Biochemist: This site on a GNAT family acetyltransferase from Parabasalia mixes greasy, aromatic helices with charged and polar groups on strands and loops. How does a nanobody cover the first kind of surface without leaving the second short of partners?

The target is: MKNHTNIYLSKSLYFQCQIGWTIFLVIIMPISLRRAKIDDFIQLQNANLHCLAENYHMWFWLYHYLLTPQGAHVAVDKNSKILGYVLGKMDDEGRKSKPPVPLHGAITSVAVFTSYRKLGLATKLLSYTHKTLRECYKAEFVNLHVRETNRAGHFLYQRTLGYKFNKLDEKYYADGENAWSLRYTYPECDTSHQPKS

The starting nanobody is: QWQLVESGGGLVQAGGSLRLSCTASGFTRLPDLMGWYRQTAGNEREWVAFITTRGRTVYADSVKGRFTISRDNAKNTVYLQMNSLKPEDTAVYYCATMLFSRRNPLIGELYWGQGTPVTVSS

Folding the sequences together gives this model.
Amino acid sequence: MKNHTNIYLSKSLYFQCQIGWTIFLVIIMPISLRRAKIDDFIQLQNANLHCLAENYHMWFWLYHYLLTPQGAHVAVDKNSKILGYVLGKMDDEGRKSKPPVPLHGAITSVAVFTSYRKLGLATKLLSYTHKTLRECYKAEFVNLHVRETNRAGHFLYQRTLGYKFNKLDEKYYADGENAWSLRYTYPECDTSHQPKS
Amino acid sequence: QWQLVESGGGLVQAGGSLRLSCTASGFTRLPDLMGWYRQTAGNEREWVAFITTRGRTVYADSVKGRFTISRDNAKNTVYLQMNSLKPEDTAVYYCATMLFSRRNPLIGELYWGQGTPVTVSS
Repeated sequence: MKNHTNIYLSKSLYFQCQIGWTIFLVIIMPISLRRAKIDDFIQLQNANLHCLAENYHMWFWLYHYLLTPQGAHVAVDKNSKILGYVLGKMDDEGRKSKPPVPLHGAITSVAVFTSYRKLGLATKLLSYTHKTLRECYKAEFVNLHVRETNRAGHFLYQRTLGYKFNKLDEKYYADGENAWSLRYTYPECDTSHQPKS
Repeated sequence: QWQLVESGGGLVQAGGSLRLSCTASGFTRLPDLMGWYRQTAGNEREWVAFITTRGRTVYADSVKGRFTISRDNAKNTVYLQMNSLKPEDTAVYYCATMLFSRRNPLIGELYWGQGTPVTVSS
């Protein structure tokens, strides 16, 4: 089981030297994707108070860690500063419904802090978590909810990651905002026009 | 009407042991998490240990290796075996249960017991 994946992000900078030249410098930023640890949750709790509309109690972080530890990931820099995170879980209750819902995951929270947005980090965090939910828990699809007004989220999930609209959930959020329920179907599990295996 | 009934608290010498138990009744389903918090005078409640329906456990660093949480789903009961007790473990211990909404997993209901006092003397 993979606990650690290194990625390298590059960023072009320039500065002017004393003789009027402009020098271009490419900065490589080593960032590690790893499974979340208990100690990360203190940092994550504080980050949510400053960066997200929803505040989560510590029991929410513990719940994800206990249920699906391989579904919770952080992106960290060389100093172990958390740059972003994803919380995923599995829904076991759908197996008891009639008709039974296929085994699936859910992304309950994802964030990348402001100074690291536009570097594709959310895509990498979500893609890694999609992989671990499939490999460790046999998820056939992954769902999530996104605020109807969150245009960047819609672009990320639908355009970049290939999530499809599933349904409108009216007044899903505590402030009364609607959510779109979106679904990511793993290619090997998409049966819409595929021959049966 | 839901109920959480704690027992097992008391006075014990440092180095001793106690076993707390908490039985949940009147809930609409088996709680997703059961566990324990504790509170010393003048401080906020701090989490101690939690256990899932499948038996996955987590412990606070201050009790790891000394405390063991376990759960009997058929009796809807959670236990905390507390060994090698220290005066710093003196607190009121609260049973806690958590049920998450099936519609919106961001919403959960946390229920508390009335607490059982534990005193560890030097």

Structural biologist: We can compare each mutant with the current lead, initially that nanobody. The structures are predicted, and every binding verdict is computed from them rather than measured.

Biochemist: Suppose someone swaps in F100L, in CDR3. Is that an upgrade?

Structural biologist: Yes, a predicted upgrade, and it becomes the current lead. Leucine keeps phenylalanine's contact with target Y63, while the binder's framework W47 gains one with target I38. An aromatic ring seems unnecessary here.

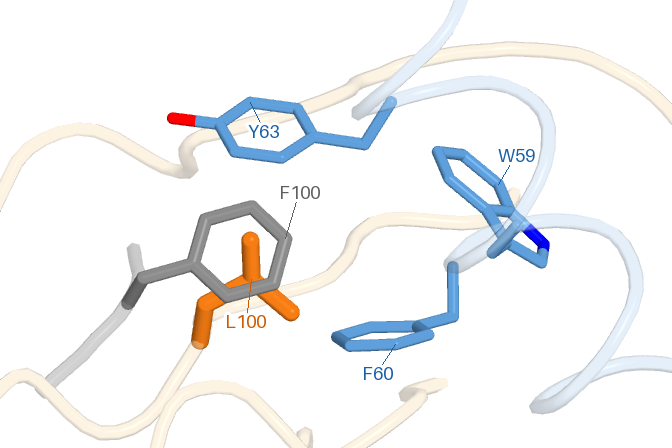
F100L, with the old side chain gray, the new one orange, and target W59, F60 and Y63 blue. In every panel, a dashed line is a polar contact in that particular model; the text goes by what most predictions agree on, which may be fewer bonds.

Biochemist: Do T57M in CDR2 and P105W in CDR3 improve complementarity?

Structural biologist: No, predicted binding worsens greatly. T57 only grazes target L66, while P105 rests against target K89 and T108. The mutant has no reliable placement. Tryptophan may crowd the site, but neither mutation is tested alone.

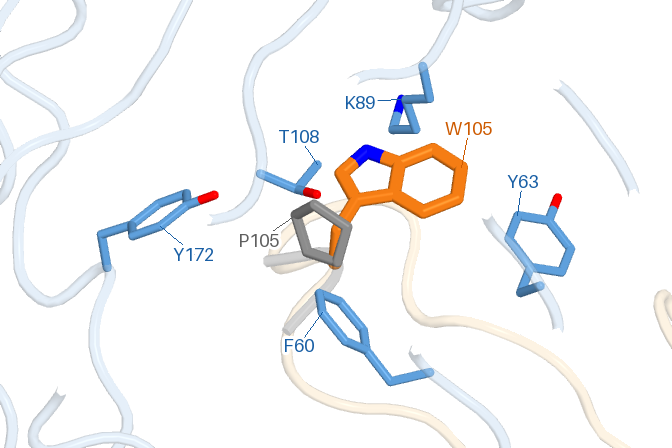
P105W beside target K89, T108 and Y172.

Biochemist: Do F50Y in CDR2 and N104F in CDR3 undermine what the current lead does well?

Structural biologist: Yes, severely, in the prediction. F50 normally meets target W59 and L62, and N104 meets target Y172. No convincing complex emerges, so a buried hydroxyl or an oversized ring is only a guess.

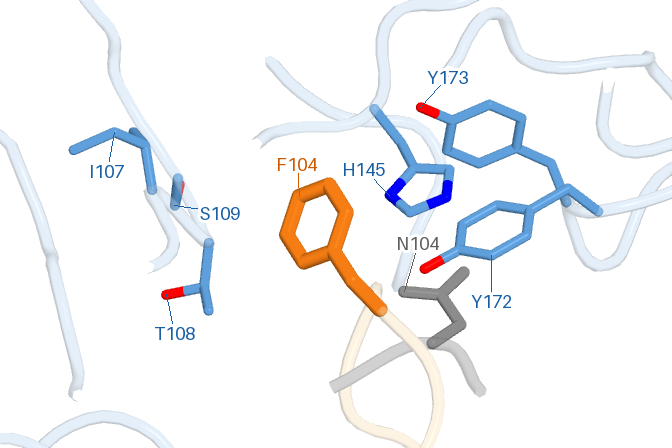
N104F among target T108, H145, Y172 and Y173.

Biochemist: After L33P in CDR1 and R56Y in CDR2, does it bind more or less avidly?

Structural biologist: Less avidly, as modelled. Proline retains leucine's contacts with target W59 and Y63 and adds L66, which the new tyrosine touches less than arginine does. Binder D32, R103 and P105 lose contacts with target Y63, E170 and K89, respectively, suggesting a disturbance that spreads.

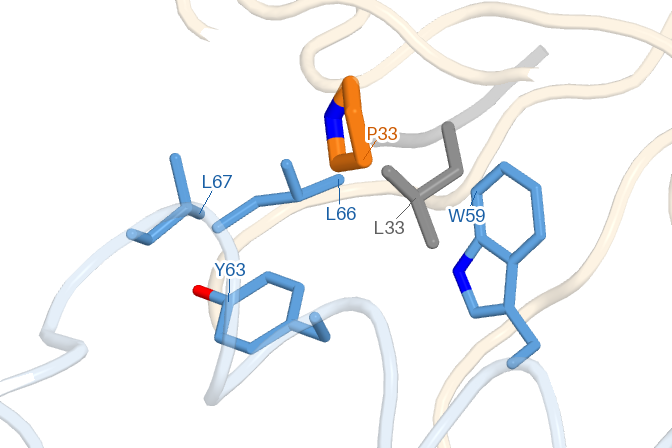
L33P with target W59, Y63 and L66.

Biochemist: Is it a worse binder after D32Y in CDR1 and N104V?

Structural biologist: Yes, it is predicted to bind far worse. D32 lies against target Y63 and N104 against target Y172, but their replacements cannot be placed with confidence. Either could be responsible.

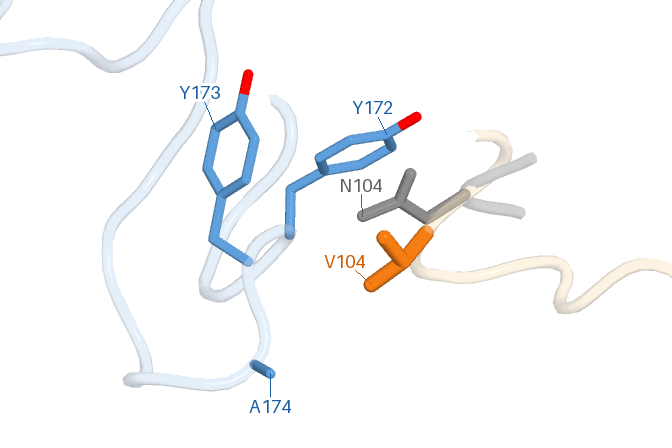
N104V near target Y172, Y173 and A174.

Biochemist: Would R103K, in CDR3, be an upgrade?

Structural biologist: No, a predicted downgrade. Arginine hydrogen-bonds to the target's E170 backbone and leans on Y172. Lysine loses that bond and hardly reaches the ring, although binder T52 picks up target L67. Positive charge alone seems no substitute for the flat guanidinium group.

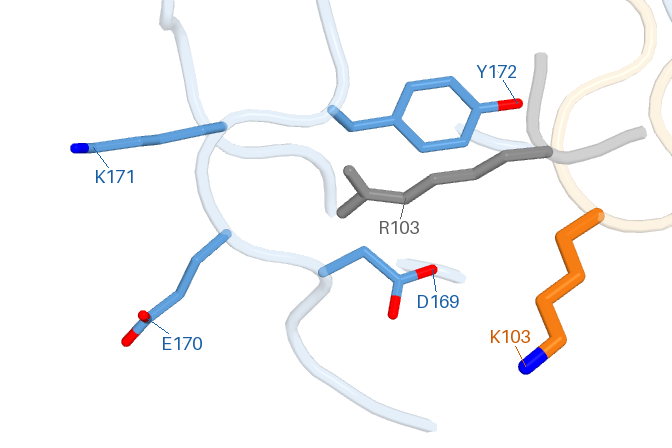
R103K alongside target E170, K171 and Y172.

Biochemist: Do T53R in CDR2 and L106Q in CDR3 improve the fit?

Structural biologist: Yes, predicted binding improves, and both join the current lead. Position 53 makes no lasting contact either way. Glutamine gives up leucine's contact with target F60 but stays against T108 and hydrogen-bonds to its backbone. Binder L100 gains target K89, and binder D32 trades target Y63 for L67. The new bond plausibly helps, though the mutations' effects are not separated.

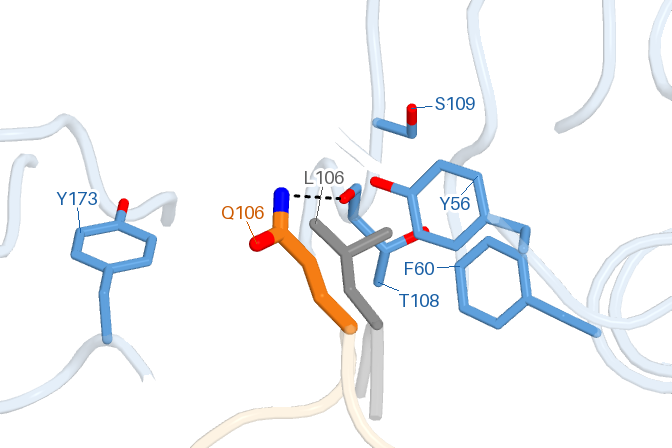
L106Q with target Y56, F60 and T108.

Biochemist: Do L100V and Q106Y undermine that lead?

Structural biologist: Yes, the computed loss is large. Tyrosine keeps the bond to target T108 and adds contacts with target Y56, F60 and Y172. But where leucine reaches target W59, F60, Y63 and K89, valine holds only Y63. The nanobody shifts, its R103 losing target Y172 and its D32 losing target L67. Local gains apparently cannot cover those losses.

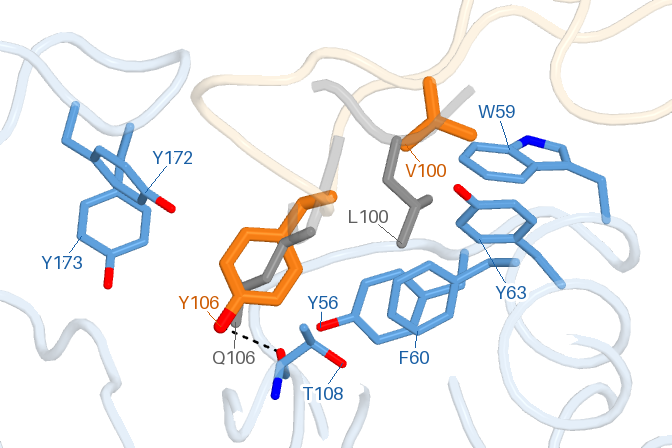
Q106Y and L100V among target W59, F60, Y63, T108 and Y172.

Biochemist: After R103M, is binding more or less avid?

Structural biologist: Much less, by prediction. Methionine keeps the main-chain hydrogen bond to target Y172 but loses the packing there and the bond to target E170. Its side chain offers length without a hydrogen-bond donor, which probably matters.

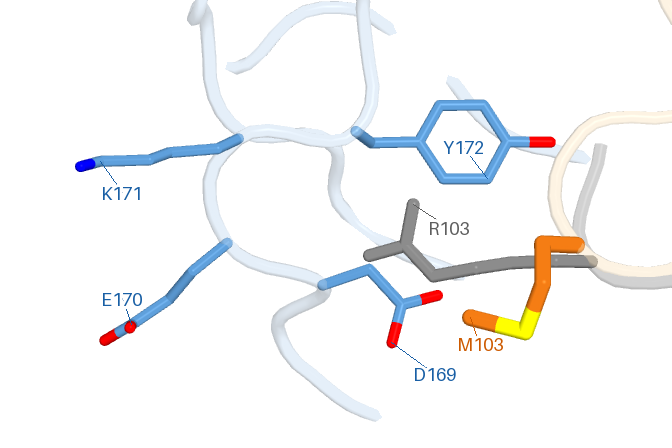
R103M beside target E170, K171 and Y172.

Biochemist: Is the nanobody worse off with L33W and, in CDR2, T52M?

Structural biologist: Yes, its expected binding is far worse. L33 sits against target Y63 and T52 against target L66. Larger side chains may not fit along this helix, but there is no trustworthy arrangement to inspect.

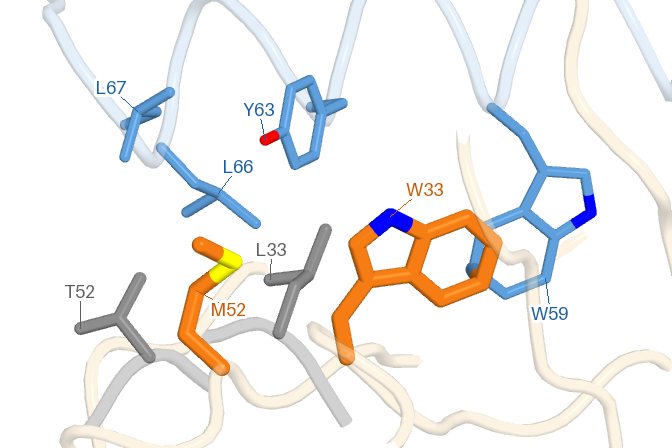
L33W and T52M with target W59, Y63 and L66.

Biochemist: Suppose D32T comes with R102L, in CDR3. An upgrade?

Structural biologist: No, a steep predicted downgrade. Leucine still touches target E93 but cannot form arginine's salt bridge with it. D32's contact with target L67 fades to threonine's brush with Y63 and L67. The lost charge pair may contribute, though it isn't isolated.

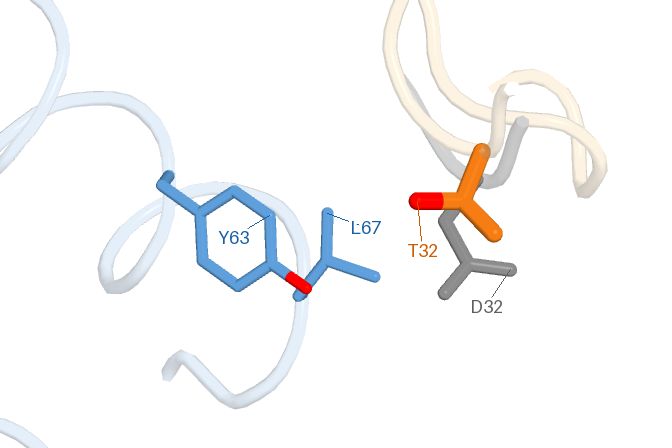
D32T near target Y63 and L67.

Biochemist: Does R103L improve complementarity?

Structural biologist: No, modelled binding worsens sharply. The hydrogen bonds to target E170 and Y172 disappear, along with the ring contact, leaving a glancing touch on target H145. Leucine seems unable to hold that target loop.

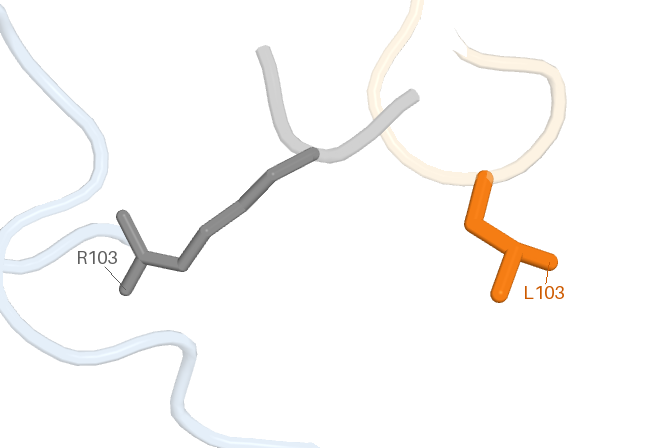
R103L, with the old binder laid onto the new pose and no target residue close enough to draw.

Biochemist: Does R103L together with N104F undermine the current lead?

Structural biologist: Yes, predicted binding falls a long way. Both original residues touch and hydrogen-bond to target Y172, and the mutant finds no dependable orientation. R103L is already damaging alone, so this says little about N104F.

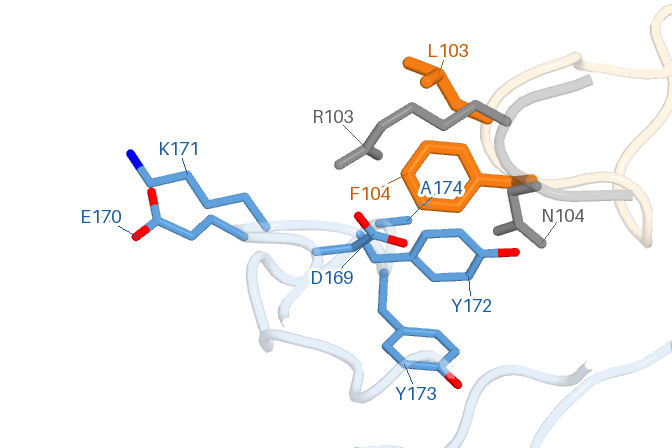
R103L and N104F beside target E170, Y172 and Y173.

Biochemist: After E109V in CDR3, does it bind more or less avidly?

Structural biologist: Apparently neither; predicted binding is about the same, and the current lead stays. Neither side chain steadily engages the target, which probably explains it.

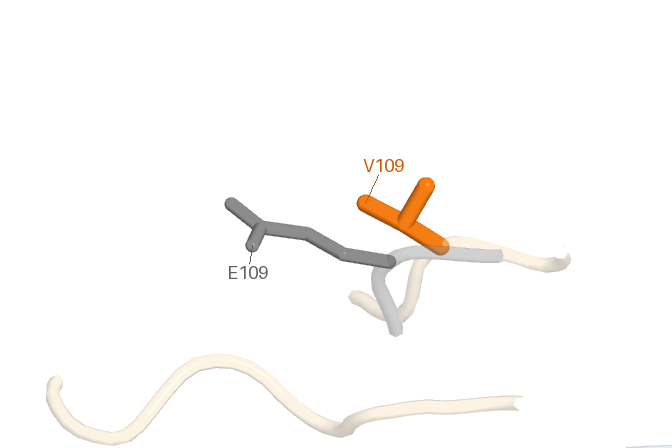
E109V, with no target residue near enough to show.

Biochemist: Is it a worse binder after R56T and L100H?

Structural biologist: Yes, far worse in the prediction. R56 contacts target L66 and P69 and bonds to the L66 backbone, while L100 sits among the target's aromatic rings. Polar histidine may suit that patch poorly, but with no credible complex, the blame is uncertain.

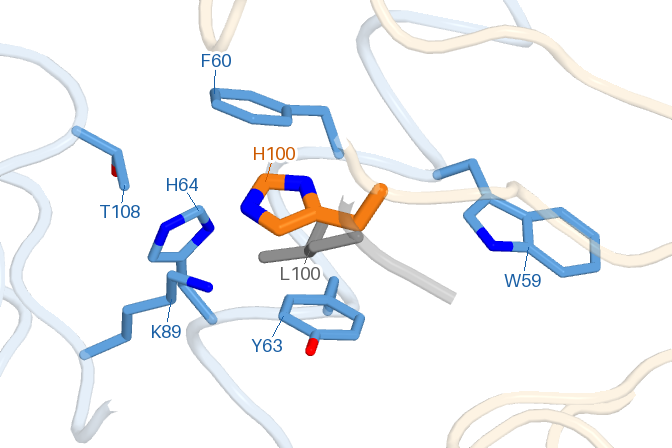
L100H among target W59, F60, Y63 and K89.

Biochemist: Would R102Y with R103K be an upgrade?

Structural biologist: No, a computed downgrade. Tyrosine forfeits the salt bridge to target E93 and merely skims K89. Of R103's contacts, lysine retains only the main-chain bond to target Y172. Binder N104 loses its own bond to Y172, though binder M98 gains target Y63. The lost polar links are a likely cause.

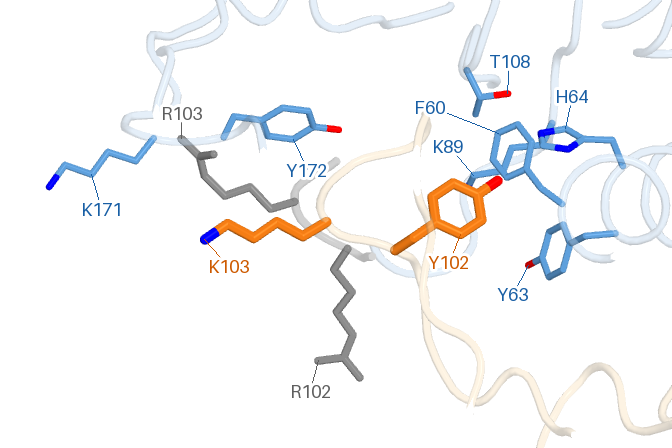
R102Y and R103K, with the old binder laid onto the new pose, near target K89, K171 and Y172.

Biochemist: Does R56S improve the fit?

Structural biologist: No, predicted binding is essentially unchanged, so it isn't kept. Serine loses target P69 and the L66 backbone bond, scarcely reaching L66 at all. Binder D32 now touches and hydrogen-bonds to target Y63. Either that compensates, or this arginine contributes little.

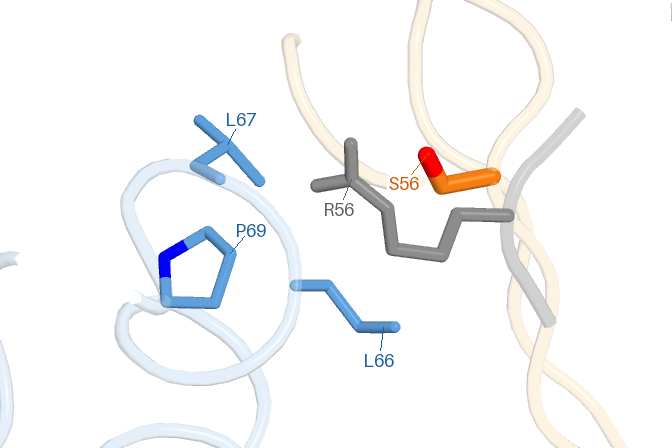
R56S with target L66, L67 and P69.

Biochemist: Do R56K and, in CDR3, M98I undermine the current lead?

Structural biologist: No, they build on it, with better predicted binding, and both are kept. Lysine retains only the packing against target L66, and isoleucine meets target W59 as methionine does. The nanobody repositions, and its D32, L100 and P105 lose target L67, K89 and T108, respectively. These contacts don't explain the gain.

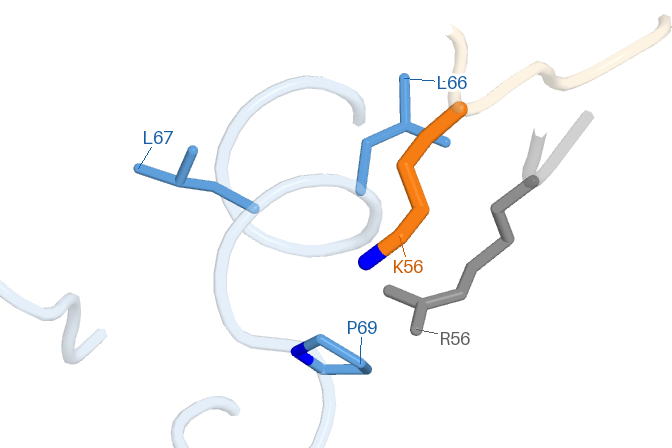
R56K with target L66, L67 and P69.

Biochemist: Which design is best overall?

Structural biologist: That one, carrying T53R, R56K, M98I, F100L and L106Q. It is predicted to bind far better than the start, with moderate confidence in its interface.

Its sequence is: QWQLVESGGGLVQAGGSLRLSCTASGFTRLPDLMGWYRQTAGNEREWVAFITRRGKTVYADSVKGRFTISRDNAKNTVYLQMNSLKPEDTAVYYCATILLSRRNPQIGELYWGQGTPVTVSS

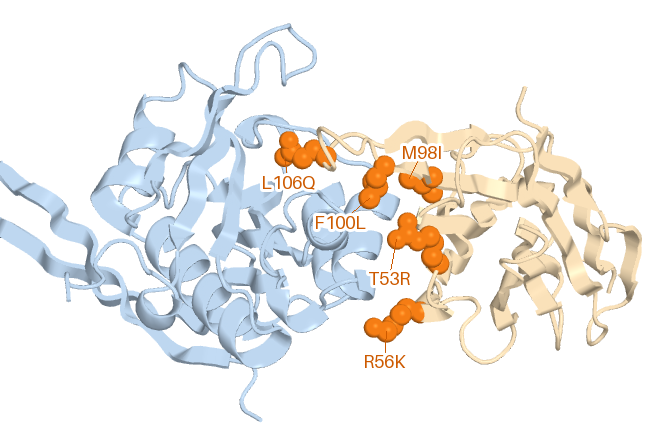
The final complex, with the target pale blue, the binder pale orange and side chains that differ from the start as orange spheres.

Biochemist: So what does this target want from a binder?

Structural biologist: The predictions favor largely hydrophobic cover for target W59, L62, Y63 and L66, supplied by binder L33, W47, F50, T52, V58, I98 and L100. At 100, leucine is preferred to phenylalanine.

Further along CDR3, they favor hydrogen bonding. The clearest case is R103, against the target's E170 to Y172 backbone, where lysine, methionine and leucine each fall short. Binder N104 bonds to target Y172, and Q106 to target Y56 and T108, with binder P105 between them resting on target K89. Binder positions 56 and 109 tolerate some change.

Above all, they argue against replacing R103. More tentatively, since those mutations come in pairs, they discourage extra bulk at binder 33, 52, 105 and 106, hydrophobic replacements for N104, valine or histidine at 100, and giving up R102.